Side-chain swaps in a nanobody designed against a protein adenylyltransferase

Target, protein adenylyltransferase: MNADILRERRDDILKVAARHKARNVRVFGSVARGEAGPRSDIDLVVRMEPDATLFDLIALERDLQEMLGQKVQVISEAGLKSWARDRILDEAVSF

Starting nanobody (VHH): DVQLVESGGGLVQPGGSLRLSCAASESISSLFTLAWYRQGPGEQRELVAVIQAKGLTDYADSVKGRFTISRDNAKNMVYLLMSNLRPEDTAVYYCNRGTLEPWGQGTQVTVSS

Predicted complex (target, then binder):
């Protein structure tokens, strides 16, 4: 999966994210760096709405995995440990 | 890939307690989200409890106040402490890092008089 393929599905991804109270969806990790292989995980960072729960985050991850047909990890900005926060947010890109 | 192995299930009477364990094959300190799921006979697998790396937790309404998820990064363990168990808690319980395949074999919890 590369960033261009994610962009082709962008509207669908954002619709699923909004259904689960997530916004500001960005990709990080190997896809963002242009280093993704065919089996690379898709790593997404999101901003959850204030009333969202961790169940919303898990449901979003599940629905995106089903839609995209490959492993997806979704993390919230609020869930980032301090030592990883700058690294992940610096490489994260909109698509 | 991290392997997660569930244990600690068994037969208990209503009102009883059990602690389930989930052993990881490598450090869990870098895992952002860990969860317990359960699947009753003929039912879909359902999310029961979630814990983030920073310690925030959430629970299904059906288990709030009775179940406690915790993680011990030093021992590479995730736990589910179940109290005041009911017959409807009967299920195979699974530990996972989200909804990623493959799932483990799970651990059977049976609540019966």
């Amino acid at each position: 999966m590369n960033a261009d393929i994610l962009r082709e599905r962008r509207d669908d991804i954002l619709k699923v994210a909004a259904r689960h109270k997530a916004r500001n969806v960005r990709v990080f990790g190997s896809v963002a760096r242009g280093e993704a292989g065919p089996r690379s995980d898709i790593d997404l960072v999101v901003r959850m709405e204030p009333d969202a729960t961790l169940f919303d985050l898990i449901a979003l991850e599940r629905d995106l995995q089903e839609m995209l047909g490959q492993k997806v990890q979704v993390i919230s900005e609020a869930g980032l440990k301090s030592w990883a926060r700058d690294r992940i947010l610096d490489e994260a890109v909109s698509f | 890939d991290v392997q997660l192995v569930e244990s600690g299930g068994g037969l208990v009477q209503p009102g009883g307690s059990l602690r389930l364990s989930c052993a990881a094959s490598e450090s869990i300190s870098s895992l952002f989200t860990l969860a317990w799921y359960r699947q009753g006979p003929g039912e879909q697998r359902e999310l029961v409890a979630v814990i983030q790396a920073k310690g925030l937790t959430d629970y299904a309404d059906s288990v709030k106040g009775r179940f406690t998820i915790s993680r011990d990064n030093a021992k590479n363990m995730v736990y589910l402490l179940m109290s005041n168990l009911r017959p409807e808690d009967t299920a195979v319980y699974y530990c996972n890092r989200g909804t990623l395949e493959p799932w483990g074999q799970g651990t059977q919890v049976t609540v019966s008089s």

The site combines helices, a strand and adjoining loops. Nanobody L47, V50 and D58 cover a hydrophobic patch formed by target L54, F55 and I58. CDR1 lies against the target strand at Q73 and I75, while CDR3 meets target E61, Q65 and K71. Numbering is sequential along each chain and follows no antibody scheme. All structures are computed models, and all outcomes are predictions drawn from them rather than measurements.

1. What K54A+L56Y does is improve predicted binding. In CDR2, K54 hydrogen-bonds to the backbone of target A78, whereas A54 makes a backbone-to-backbone bond with target G79. Y56 trades the leucine's contact with target L54 for packing on A78 and G79, and nanobody R97 gains a salt bridge to target D41. The pair may fit this target loop more closely, and both swaps enter the working design.

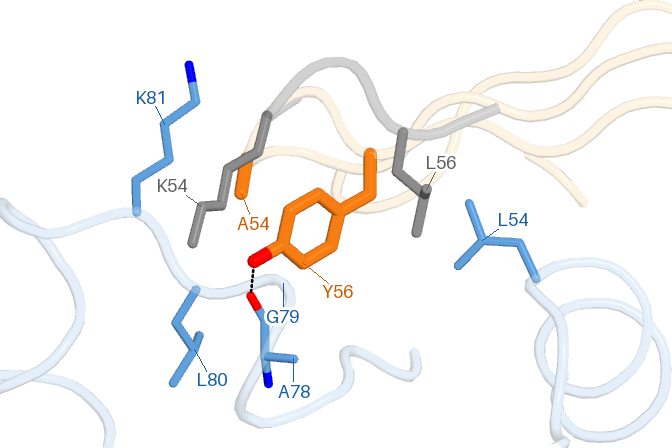
K54A+L56Y near target L54, A78 and G79, with old side chains gray, new ones orange and target residues blue. These views use one predicted model apiece and draw its polar contacts as dashes; a bond that most other predictions lack is treated as absent in the text.

2. In short, D58E+Y59T is expected to weaken binding. Like the aspartate, E58 in CDR2 rests against target T53, L54 and F55 and hydrogen-bonds to the L54 backbone. Nanobody position 59 only grazes target F55 in either form. These unchanged contacts do not explain the decline, and the variant is dropped.

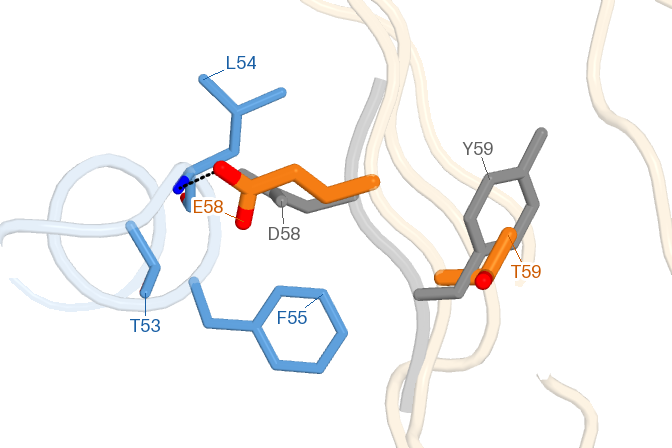
D58E+Y59T beside target T53, L54 and F55.

3. Predicted binding with F32P+G98Q worsens. F32 in CDR1 contacts target F28, Q73 and I75 and bonds to Q73 through its backbone; proline keeps only I75. Nanobody T33 also loses target I58. In CDR3, Q98 adds packing on target I58 and E61 and a hydrogen bond to E61, apparently too little to offset these losses. Neither swap is kept.

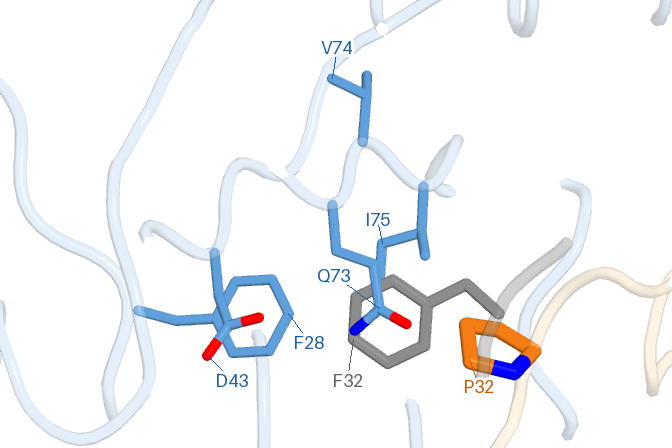
F32P beside target F28, Q73 and I75.

4. S30I essentially leaves predicted binding as it was. The backbone hydrogen bond from S30 in CDR1 to target Q73 disappears, and isoleucine finds no lasting partner. The salt bridge from nanobody R97 to target D41 also goes, suggesting that neither interaction is decisive at this stage. The working design retains serine.

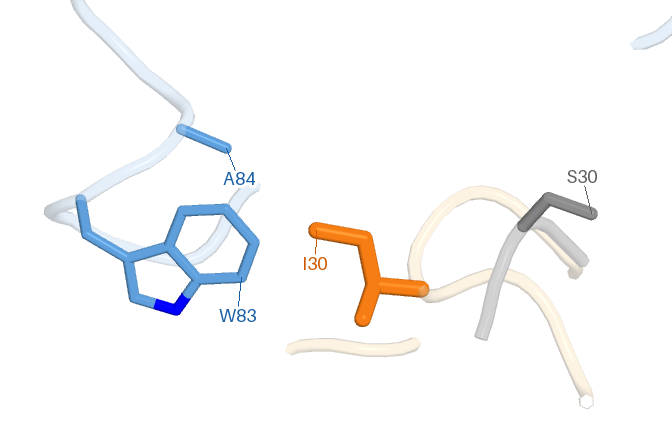
S30I near target W83 and A84, with the old nanobody superimposed on the new pose.

5. The verdict on D58L+T99N is that predicted binding is much weaker. The variant has no reliably modelled placement, so its contacts cannot be read. Leucine cannot reproduce the aspartate's hydrogen bond to the target L54 backbone, a plausible cause, but CDR3 simultaneously loses the threonine that lay against target Q65. Both swaps are discarded.

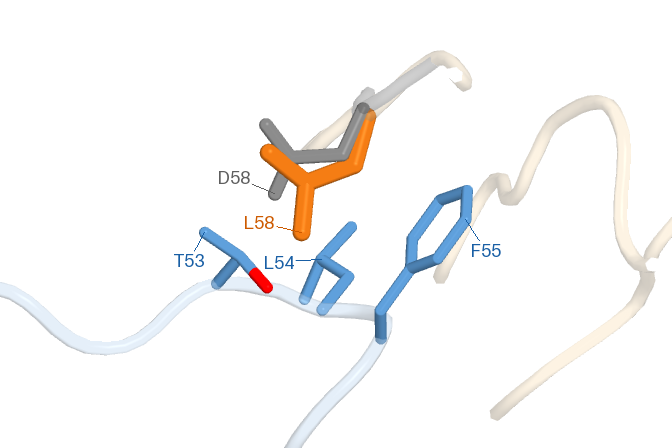
D58L near target T53, L54 and F55, with the variant superimposed on the earlier design's pose.

6. Modelled binding with I28L+L100K improves. L100 in CDR3 touches only target R62, whereas K100 forms a salt bridge with target E61, lies along Q65 and K71, and hydrogen-bonds to the V72 backbone. Neighbouring T99 gains packing on target I58 and R62 and a backbone bond to E61. Nanobody position 28 has no steady contact before or after, so the long, positively charged lysine is the likelier contributor, although it is not tested alone. Both swaps join the working design.

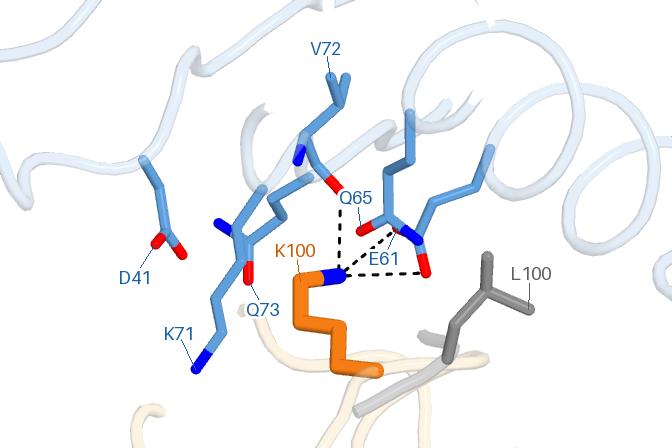
L100K among target E61, Q65, K71 and V72, with the old nanobody superimposed on the new pose.

7. What S30N+A54L does is sharply reduce predicted binding. In CDR1, N30 exchanges a faint contact with target W83 for a backbone bond to Q73. In CDR2, leucine meets target L80 and K81 where alanine met G79, and nanobody Q52 gains contacts with target V74 and I75. However, nanobody T99 loses its backbone bonds to target E61 and Q65, and K100 leaves target K71. The bulkier leucine may shift the nanobody at CDR3's expense. The variant is set aside.

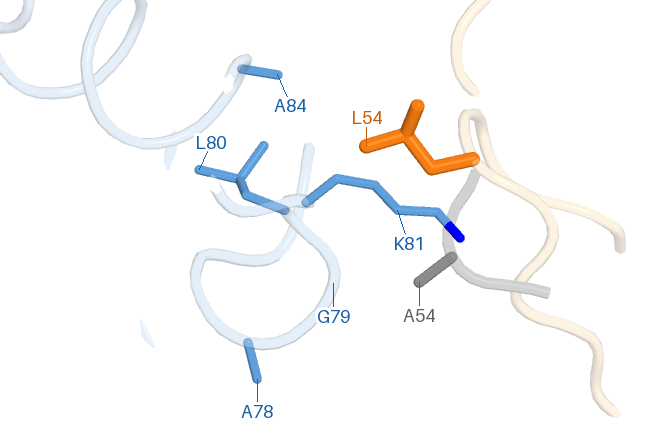
A54L beside target G79, L80 and K81.

8. In brief, V50P+A54T lowers computed affinity. P50 in CDR2 preserves the valine's contacts with target L54, F55 and I58, and T54 reaches target I75 as well as G79. Despite some added packing elsewhere, nanobody Q52 loses its hydrogen bond to target S76, Y56 loses target A78, and D58 loses target T53. Proline or the branched threonine may distort CDR2, and neither is retained.

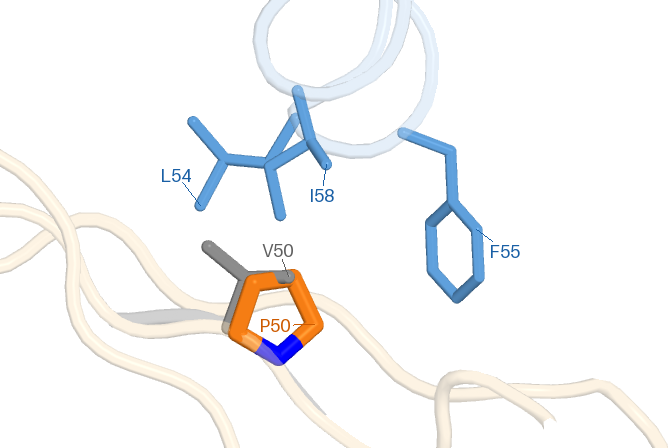
V50P against target L54, F55 and I58.

9. Binding with K100Y+P102Y is predicted to worsen. In CDR3, Y100 rests on target R62 and gives up the lysine's bonds to target E61 and V72. Y102 packs against target K71, which proline only brushed, but nanobody T99 loses its hold on target I58, E61 and R62. Aromatic packing seems a poor substitute for this polar network, and the working design stands.

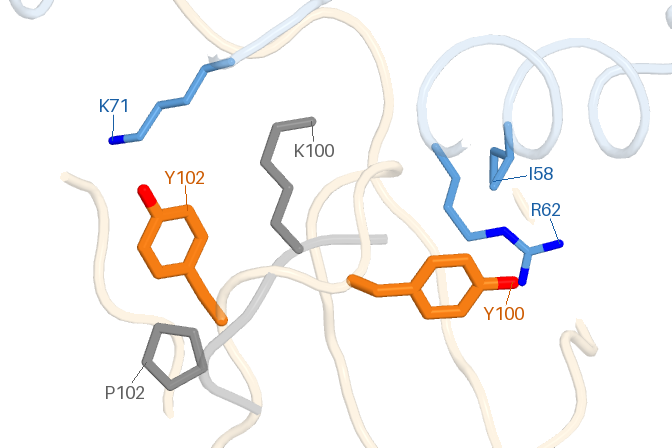
K100Y+P102Y near target I58, R62 and K71, with the old nanobody superimposed on the new pose.

10. The effect of Q52Y+D58I is a large fall in predicted binding. No dependable complex emerges. In the working design, these CDR2 residues both touch target L54, with Q52 hydrogen-bonded to target S76 and D58 to the L54 backbone. A bulky ring and a nonpolar side chain could each upset that arrangement. Neither is carried forward.

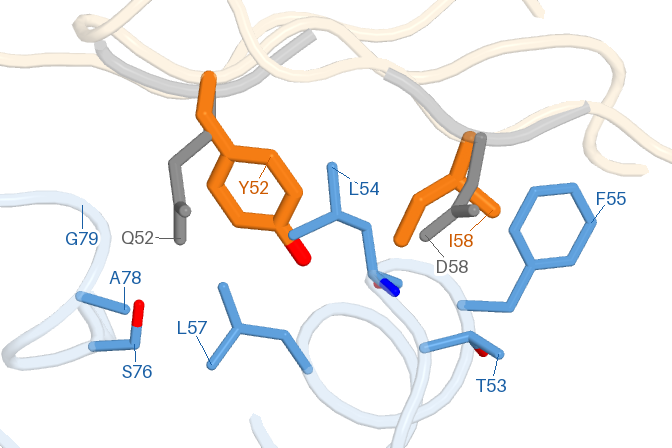
Q52Y+D58I near target L54, F55 and S76, with the variant superimposed on the earlier design's pose.

11. The short account of T99P is that modelled binding is far weaker. T99 in CDR3 packs against target I58, E61 and R62 and makes backbone bonds to E61 and Q65; proline keeps only R62. Adjacent K100 loses target E61, K71 and V72, although nanobody E101 gains a salt bridge to K71. Proline's rigid ring and missing amide hydrogen probably disrupt this whole stretch of the loop. Threonine stays.

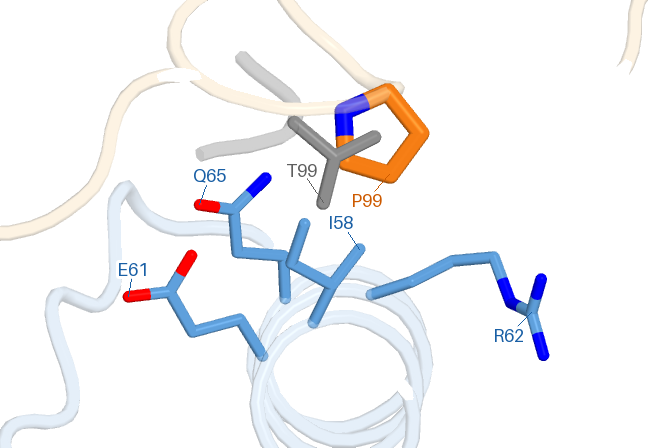
T99P beside target I58, E61, R62 and Q65.

12. Computed binding with Q52N improves. Q52 in CDR2 touches target L54 and G79 and hydrogen-bonds to S76, whereas N52 keeps only L54. Nanobody Y56 also loses its packing on target A78. The contacts do not explain the gain, though a shorter amide may be easier to accommodate. Q52N enters the working design.

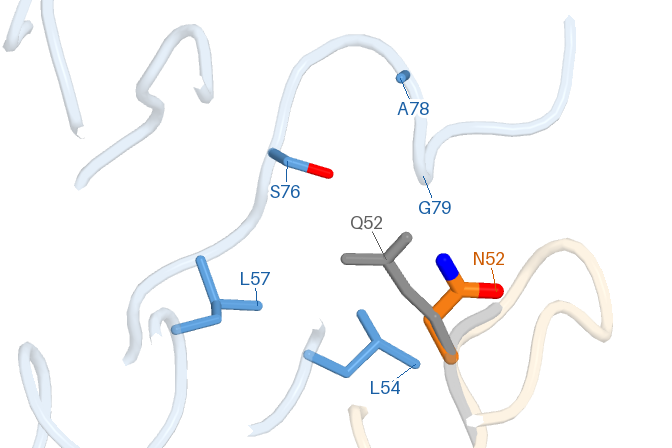
Q52N near target L54, S76 and G79.

13. What D58M+R97T does is greatly weaken predicted binding. The variant's position on the target is uncertain. Methionine removes the CDR2 carboxylate that bonds to the target L54 backbone, and threonine removes the CDR3 charge paired with target D41. Because that salt bridge disappears without evident cost in variant 4, D58M is the more suspect swap. Both are dropped.

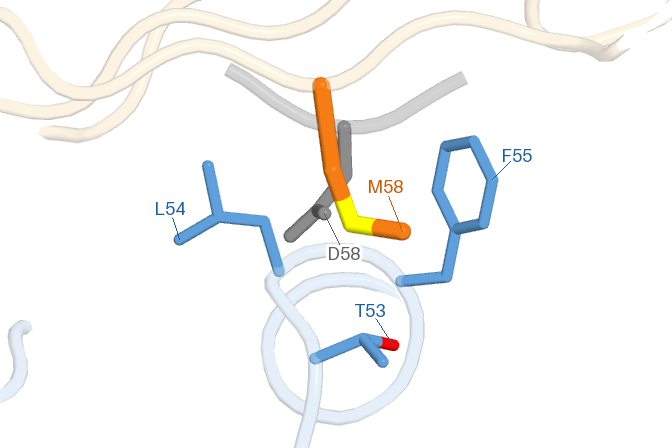
D58M near target T53, L54 and F55.

14. In short, Y56Q+E101D reduces predicted binding. CDR2 position 56 only skims the target with either side chain. In CDR3, E101 bonds through its backbone to target K71, whereas D101 has no persistent contact. Nanobody R97 loses target D41, and T99 no longer packs against target I58 and E61, suggesting that CDR3 is displaced. The working design is unchanged.

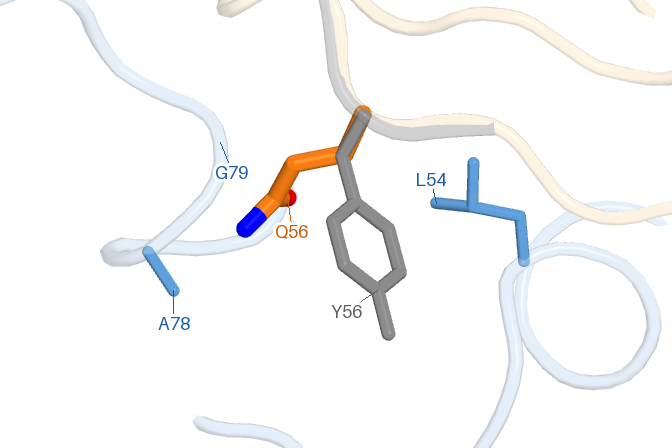
Y56Q near target L54, A78 and G79.

15. Predicted binding with D58H+K100Y worsens markedly. H58 in CDR2 still touches target T53 and F55 but loses both packing and hydrogen bonding with L54. Y100 in CDR3 makes only glancing contacts where lysine bonded to target E61 and V72. Backbone bonds from nanobody A54 to target G79 and from T99 to target Q65 also vanish. Both loops appear to lose their polar anchors, and the variant is rejected.

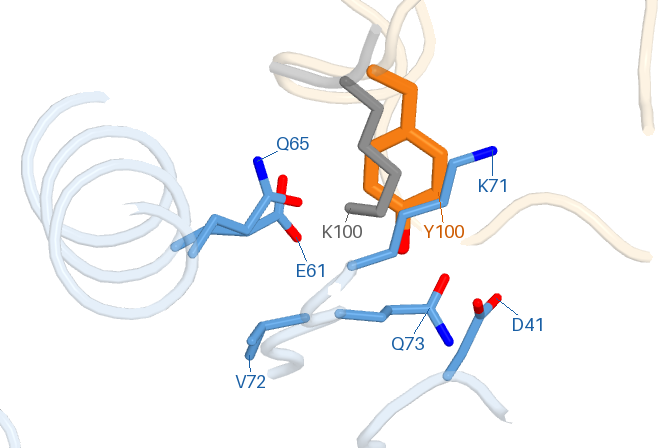
K100Y among target E61, Q65, V72 and Q73.

16. The effect of G98D+K100L is a steep drop in expected binding. In CDR3, D98 places a negative charge near target E61, which glycine scarcely touched, while L100 retains none of the lysine's contacts. Nanobody R97 loses target D41, and T99 loses target I58 and its backbone bond to E61. Repulsion probably compounds the loss of the lysine's salt bridge. Neither swap is kept.

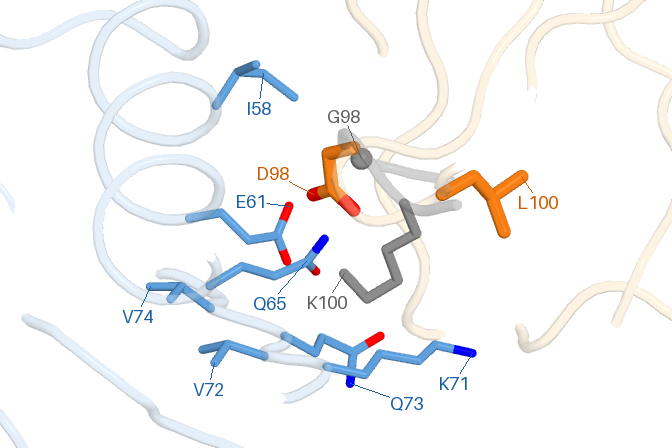
G98D+K100L near target I58, E61, K71 and V72.

The best design is variant 12, which carries I28L+Q52N+K54A+L56Y+L100K and is predicted to bind far better than the start, through a confidently modelled interface.

Final sequence: DVQLVESGGGLVQPGGSLRLSCAASESLSSLFTLAWYRQGPGEQRELVAVINAAGYTDYADSVKGRFTISRDNAKNMVYLLMSNLRPEDTAVYYCNRGTKEPWGQGTQVTVSS

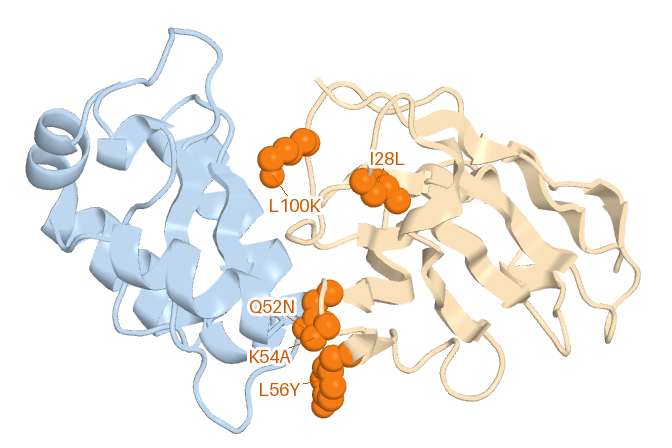
The whole final complex, with the target pale blue, the nanobody pale orange and side chains that differ from the start shown as orange spheres.

The predictions favor a hydrophobic contact flanked by polar anchors. Nanobody L47, V50 and A60 cover the target patch of L54, F55 and I58, and aromatic F32 lies on the target strand. D58 bonds to the target L54 backbone; every variant replacing it fares worse, even with glutamate, although each includes another swap. Elsewhere in CDR2, compact residues are preferred: asparagine over glutamine at 52 and, on evidence from paired swaps only, alanine at 54.

In CDR3, the models favor T99, with its backbone free to bond to target E61 and Q65, and lysine at 100 to reach target E61 and the V72 backbone. They most directly disfavor proline at nanobody position 99. Paired swaps also argue against proline at 32 or 50, larger residues at 54, nonpolar residues at 58, an acid at 98, and leucine or tyrosine at 100.